# Substitutions in a minibinder against a family 25 glycosyltransferase

This site on a *Mesorhizobium* glycosyltransferase family 25 protein poses a mixed chemical problem: a binder must cover hydrophobic helix faces, satisfy the backbone hydrogen bonds of β-strands and accommodate nearby charges.

Target sequence: MFPNHVFSRICHVKVGYEDRERHIVKEFSQRGVPVDWFVDHDVPDLSEADRQSRLKRAEISLARKHIGIWDDFLRTEKQFCLVFEDDVFLSPNFVTRLNDCIRELTAERQAVVYWETAVITTHPG

Starting 66-residue minibinder: LTKEEKKEAMRRRIKELVKALDKGEFSYEENEKIFKKLSKENPDVVFPKLFPKKGKKYIHLYQLPN

Structure prediction before any mutation:
Amino acid sequence: MFPNHVFSRICHVKVGYEDRERHIVKEFSQRGVPVDWFVDHDVPDLSEADRQSRLKRAEISLARKHIGIWDDFLRTEKQFCLVFEDDVFLSPNFVTRLNDCIRELTAERQAVVYWETAVITTHPG
Amino acid sequence: LTKEEKKEAMRRRIKELVKALDKGEFSYEENEKIFKKLSKENPDVVFPKLFPKKGKKYIHLYQLPN
Repeated sequence: MFPNHVFSRICHVKVGYEDRERHIVKEFSQRGVPVDWFVDHDVPDLSEADRQSRLKRAEISLARKHIGIWDDFLRTEKQFCLVFEDDVFLSPNFVTRLNDCIRELTAERQAVVYWETAVITTHPG
Repeated sequence: LTKEEKKEAMRRRIKELVKALDKGEFSYEENEKIFKKLSKENPDVVFPKLFPKKGKKYIHLYQLPN
């Protein structure tokens, strides 16, 4: 069910978010989605230059995590890169929708799809 | 464009983003500038956005088709 040509990583804050970690493990296991954490570049790990950027420290941390995941992805032969944040909720049919999106991207010249998790998570269920 | 050419375009973008971050010069405006620059240089490549909508959270799916 989960497509094997997809590289996936979860942006995760290593310390202090054990409830999110348990939530992700439960959510992903129930849908057959692999749990592959990306834990580098937490706020305490940021450089002095990072801390002086015009963005919030949490935003810098998240940007560096996404960039790190993209860099890792480019070292693989995978066709797709799927990035999660560690507070997402997945719809029960997430893997079906993911496979539909992959089919659409493959058939069209589109290279990127974004899911707004707030839209998905406003209906518990 | 070949898969390797798309990868190289994305590597160039990562280099520009990391350079701005390492200098403490990164911002929403600098991110947009880098995105537009690389998109103009690589019109056949569709780059993923770091912040698709400000203040919103997304799951990102990015493709490097053959």

The binder lays its first helix against a target helix and runs a strand between target strands. All structures and binding effects described here are computed, not measured. Each round modifies the baseline, the best design so far.

## The strand and its flanking contacts

Round 1 makes binder substitutions R13→K, F26→R and L64→Y, whose original side chains touch target W70, L55 and F73, respectively. Grafting them onto the baseline greatly loosens its predicted grip. The pose shifts and the W70 and L55 contacts vanish, although Y64 retains F73. Lost packing may contribute.

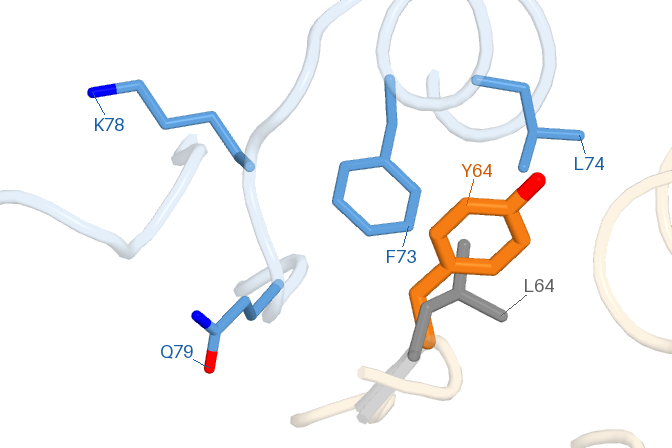
Binder L64→Y, with the old side chain gray, the new one orange, and target F73, L74 and Q79 blue. Throughout, dashed lines are the polar contacts of just the one model drawn; the text goes by what most predictions agree on, which may be fewer bonds.

Round 2 combines P52→L, I59→V and Q63→F. Binder P52 rests on target Y114, while I59 and Q63 pair with the backbones of target W115 and A111. The variant's interface is predicted to bind worse. The pose moves and these contacts disappear, suggesting a poorly seated strand.

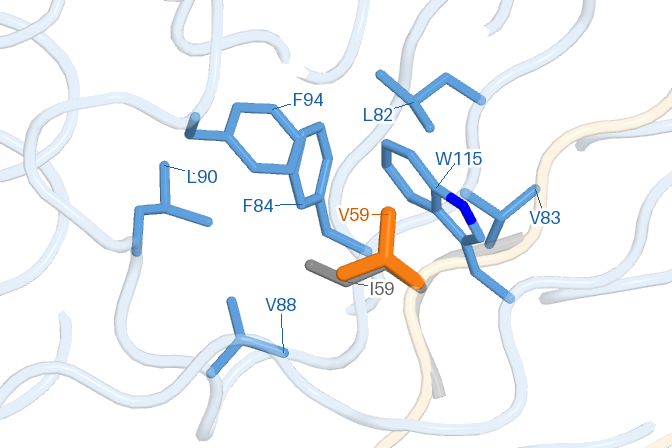
Binder I59→V near target L82, F84, F94 and W115.

Round 3 makes V46→K, beside target A111, and H60→Q, where histidine touches target Y114 and pairs with V83. The variant is predicted to outperform the baseline, and both substitutions carry forward. Those contacts persist, and Q60 adds packing and a hydrogen bond to target W70, though neither substitution is tested alone.

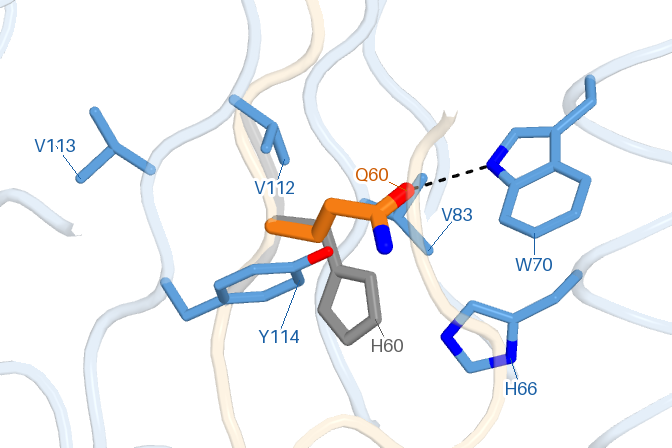
Binder H60→Q near target W70, V83 and Y114.

## The loop entering the strand

Round 4 introduces L21→D, K57→E and Y58→I. Binder L21 touches target I60 and R64, K57 forms a salt bridge with target D87, and Y58 lies along target Y114 to E116. The set appears to compromise modelled binding severely. No reliable pose emerges; placing carboxylates against hydrophobic and acidic patches is a plausible cause.

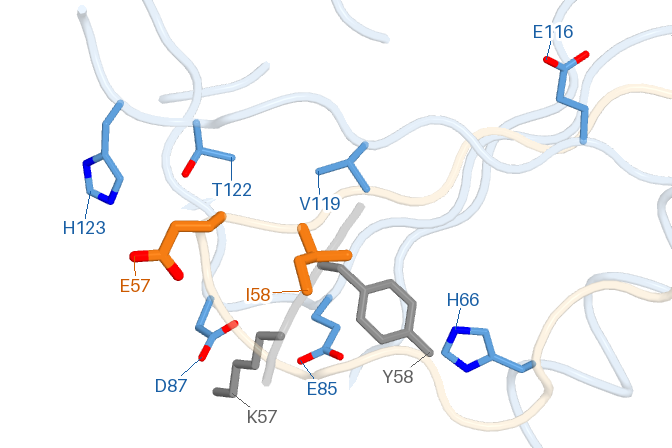
Binder Y58→I and K57→E near target E85, D87 and E116.

Round 5 tries P52→Y beside target Y114, K57→R beside E85 and D87, and N66→I at a terminus without lasting contacts. Adding these leaves the predicted grip about the same. Y52 keeps Y114 and R57 keeps the D87 salt bridge, so the chemistry seems largely conserved.

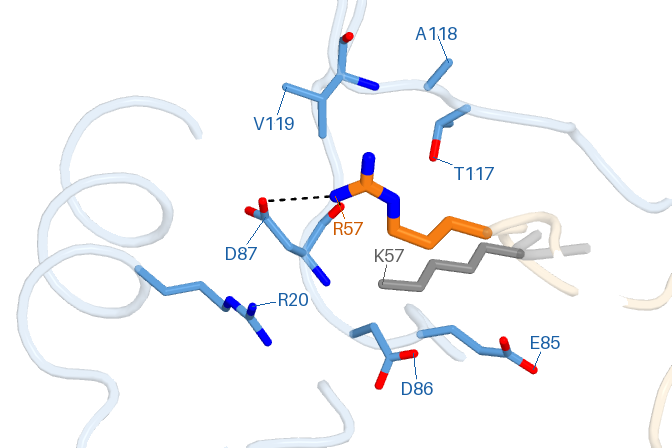
Binder K57→R near target E85, D86 and D87.

## The hydrophobic groove and its polar margins

Round 6 pairs E25→L, which grazes target S53, with L61→F, where leucine sits among target F80, L82, L98, L105 and W115. The modelled interface binds far worse. F61 loses W115 and the backbone bond to target V113, suggesting that the ring fits this pocket poorly.

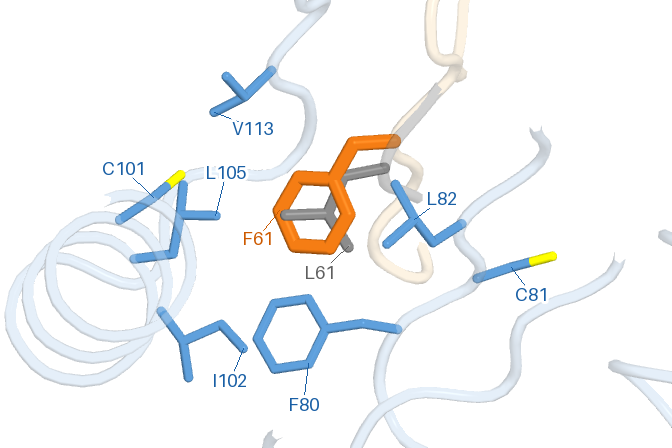
Binder L61→F near target F80, L82, L105 and V113.

Round 7 makes D22→N and K57→N at residues salt-bridged to target R64 and D87. The variant's predicted performance is on par with the baseline. N22 hydrogen-bonds to R64 and N57 retains a backbone bond to target T117, so neither salt bridge seems essential.

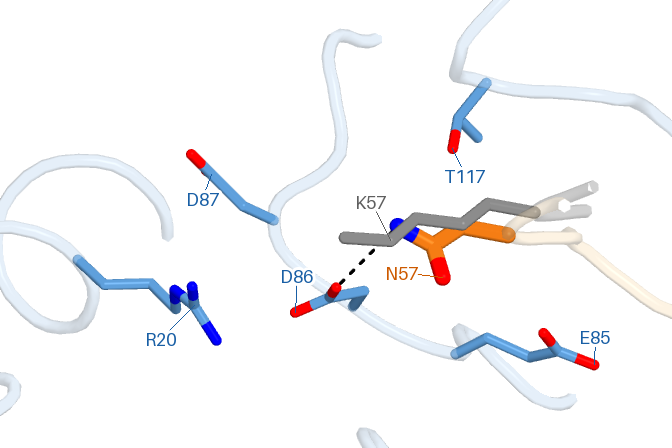
Binder K57→N near target E85, D87 and T117.

Round 8 combines K7→R, K49→H and I59→Y. The original residues hydrogen-bond to the target backbone: K7 at L74 and T76, K49 at Y114, and I59 at W115. The combination appears to weaken computed binding. R7 keeps its bonds, but H49 and Y59 lose theirs, which tyrosine's broader packing apparently cannot offset.

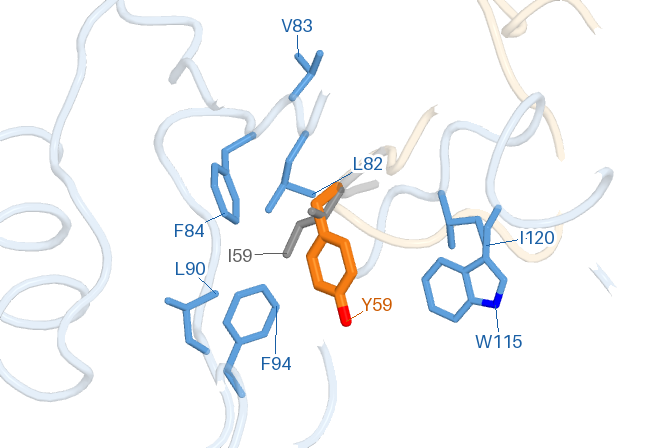
Binder I59→Y near target L82, F84, F94 and W115.

Round 9 introduces E25→V, near target S53, with Q63→T and L64→I, whose backbones pair with target A111 and Q79. Grafting them on sharply loosens the predicted grip. T63 gains hydrogen bonds to Q79, but I64 loses its pairing, perhaps because β-branched side chains distort this end of the strand.

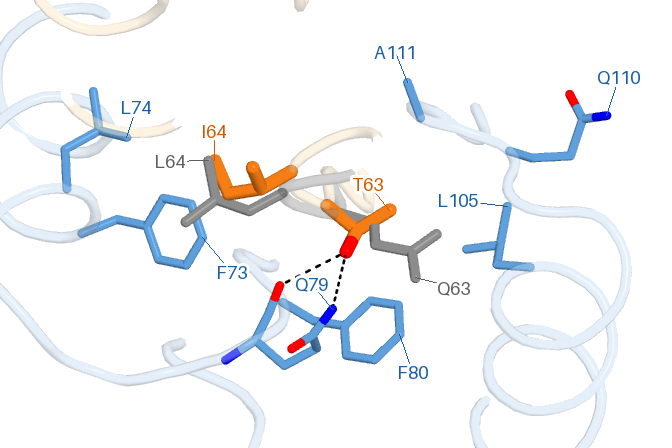
Binder Q63→T and L64→I near target F73, Q79, F80 and A111.

## The edges of the interface

Round 10 makes D22→R, at the salt bridge to target R64, and Y28→R, where tyrosine touches target L55 and hydrogen-bonds to E59. The interface is predicted to bind far worse. The binder cannot be placed reliably, and repulsion between R22 and R64 is one possible reason.

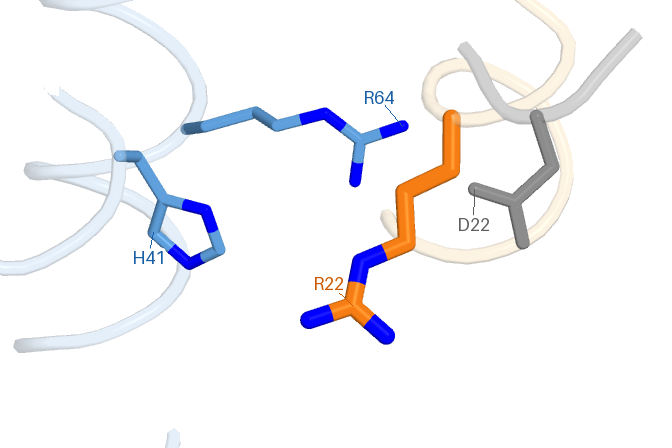
Binder D22→R, overlaid on the earlier design's pose, near target H41 and R64.

Round 11 tries P48→L, P52→K and Q63→A. Binder P48 touches target W70 and V112, P52 touches Y114, and Q63 touches F80, L105 and A111. The variant is expected to perform worse than the baseline. Of those partners, only W70 and F80 remain, so reduced packing and a more flexible loop may both contribute.

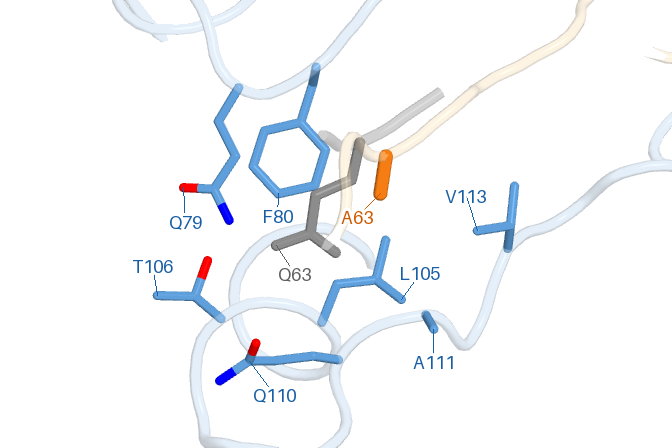
Binder Q63→A near target F80, L105 and A111.

Round 12 combines K7→G, G24→W and K56→R. Binder K7 bonds to target L74 and T76, G24 skims target A49, Q52 and S53, and K56 forms a salt bridge with target E116. The set appears to damage modelled binding greatly. With no dependable pose, helix destabilization by glycine and crowding by tryptophan remain conjectures.

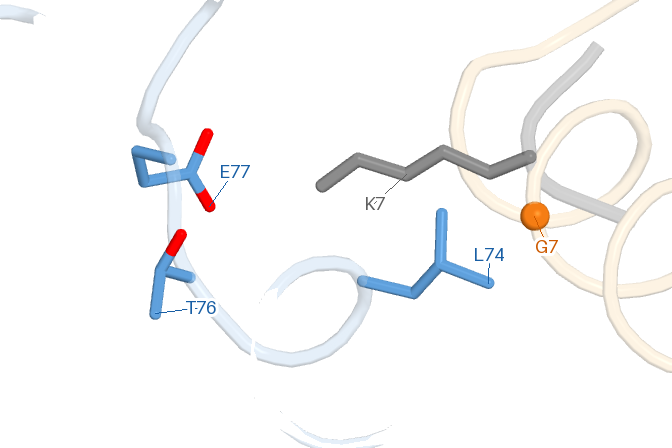
Binder K7→G near target L74, T76 and E77.

## The helix face around target W70

Round 13 makes R13→M, K46→T and Q60→V. Binder R13 and Q60 contact target W70, and K46 touches target A111. These substitutions leave the predicted grip essentially unchanged. Both W70 contacts go, while T46 adds target V112. The Q60 side-chain hydrogen bond therefore seems dispensable, or its loss is compensated.

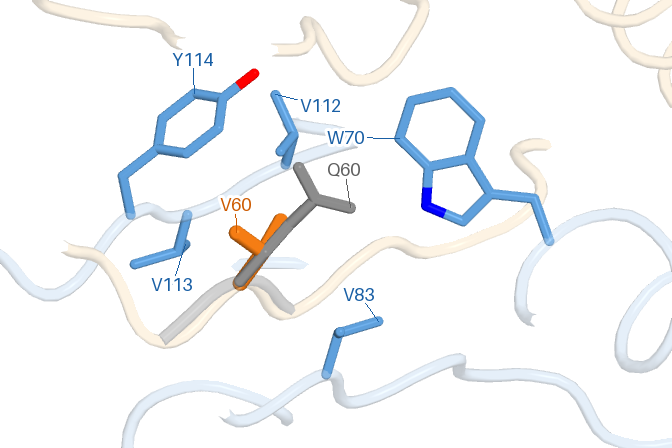
Binder Q60→V near target W70, V83 and Y114.

Round 14 introduces I14→L against target I67, W70 and D71, D22→K opposite R64, and L61→F in the pocket around L82. The computed interface binds far worse. No trustworthy pose results. A cation facing R64 and a ring at position 61 both echo earlier setbacks, leaving the effect of L14 unknown.

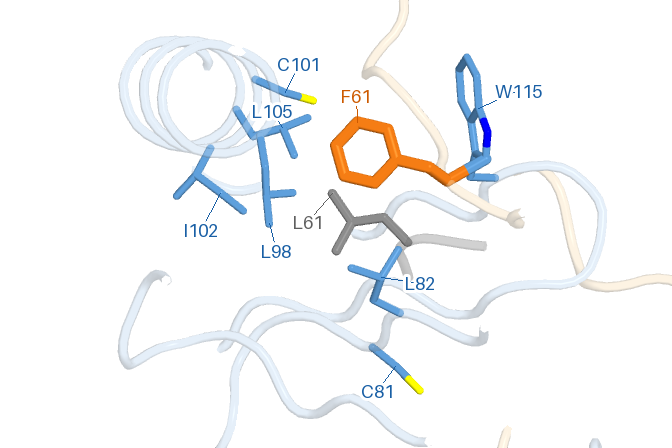
Binder L61→F near target L82, L98, L105 and W115.

Round 15 tries Y28→F, L50→I and K56→E. Binder Y28 hydrogen-bonds to target E59, L50 covers target A63, H66, I67 and W70, and K56 pairs with target E116. The variant's predicted performance falls far below the baseline. The hydrogen bond, A63 contact and salt bridge disappear, and the first helix sheds packing, suggesting cumulative damage.

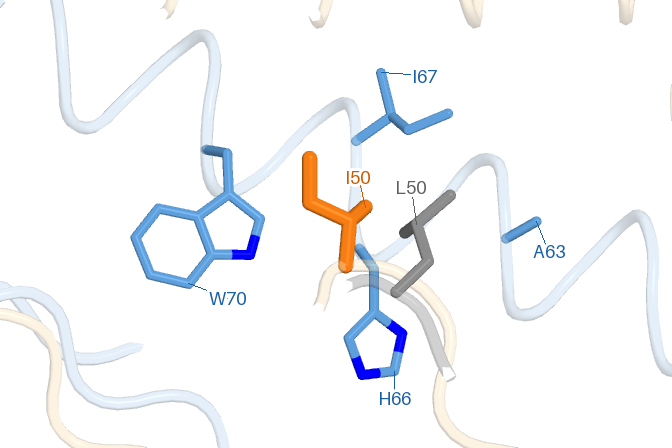
Binder L50→I near target A63, H66, I67 and W70.

Round 16 combines R13→Y, L21→M and Y62→I. Binder R13 touches target W70, L21 touches I60 and R64, and Y62 touches F73 and C81. The set appears to boost predicted binding and becomes the baseline. M21 extends to target A63 and I67, I62 trades F73 for W70, and Y13 only brushes W70. Better hydrophobic coverage is a likely explanation, though no substitution is isolated.

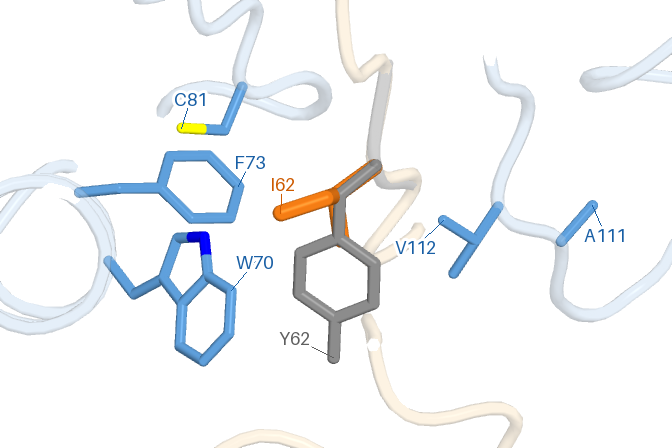
Binder Y62→I near target W70, F73 and C81.

## The whole interface

The best design carries R13→Y, L21→M, V46→K, H60→Q and Y62→I. Its interface is confidently modelled, and it is predicted to bind far better than the start.

Final sequence: LTKEEKKEAMRRYIKELVKAMDKGEFSYEENEKIFKKLSKENPDVKFPKLFPKKGKKYIQLIQLPN

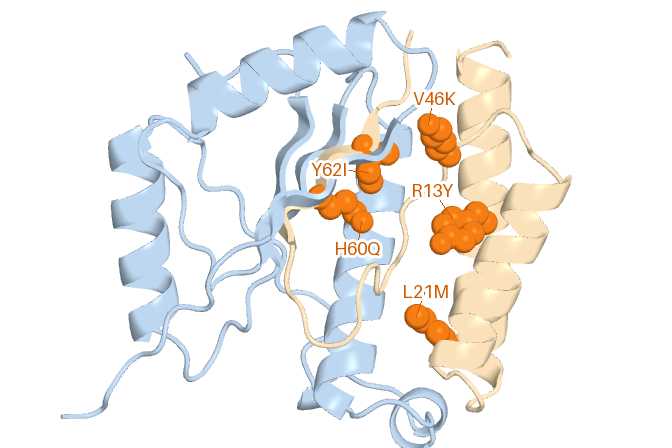
The final complex, with the target pale blue, the binder pale orange and substituted side chains as orange spheres.

The predictions favor a binder strand that keeps its backbone pairing with the target, with aliphatic I59, L61 and I62, followed by Q63 and L64. They also favor hydrophobic coverage of the target helix by binder M10, I14, M21 and L50, aromatic F26 and Y28 against target L55, and prolines at 48 and 52. Binder position 22 suits aspartate or asparagine, 57 a cation or asparagine, and 60 glutamine or valine.

Because substitutions come in groups, the features to avoid are inferred: positive charge facing target R64, acidic residues at binder positions 21, 56 and 57, aromatic rings at 59 and 61, and changes that gain side-chain contacts at the expense of strand pairing.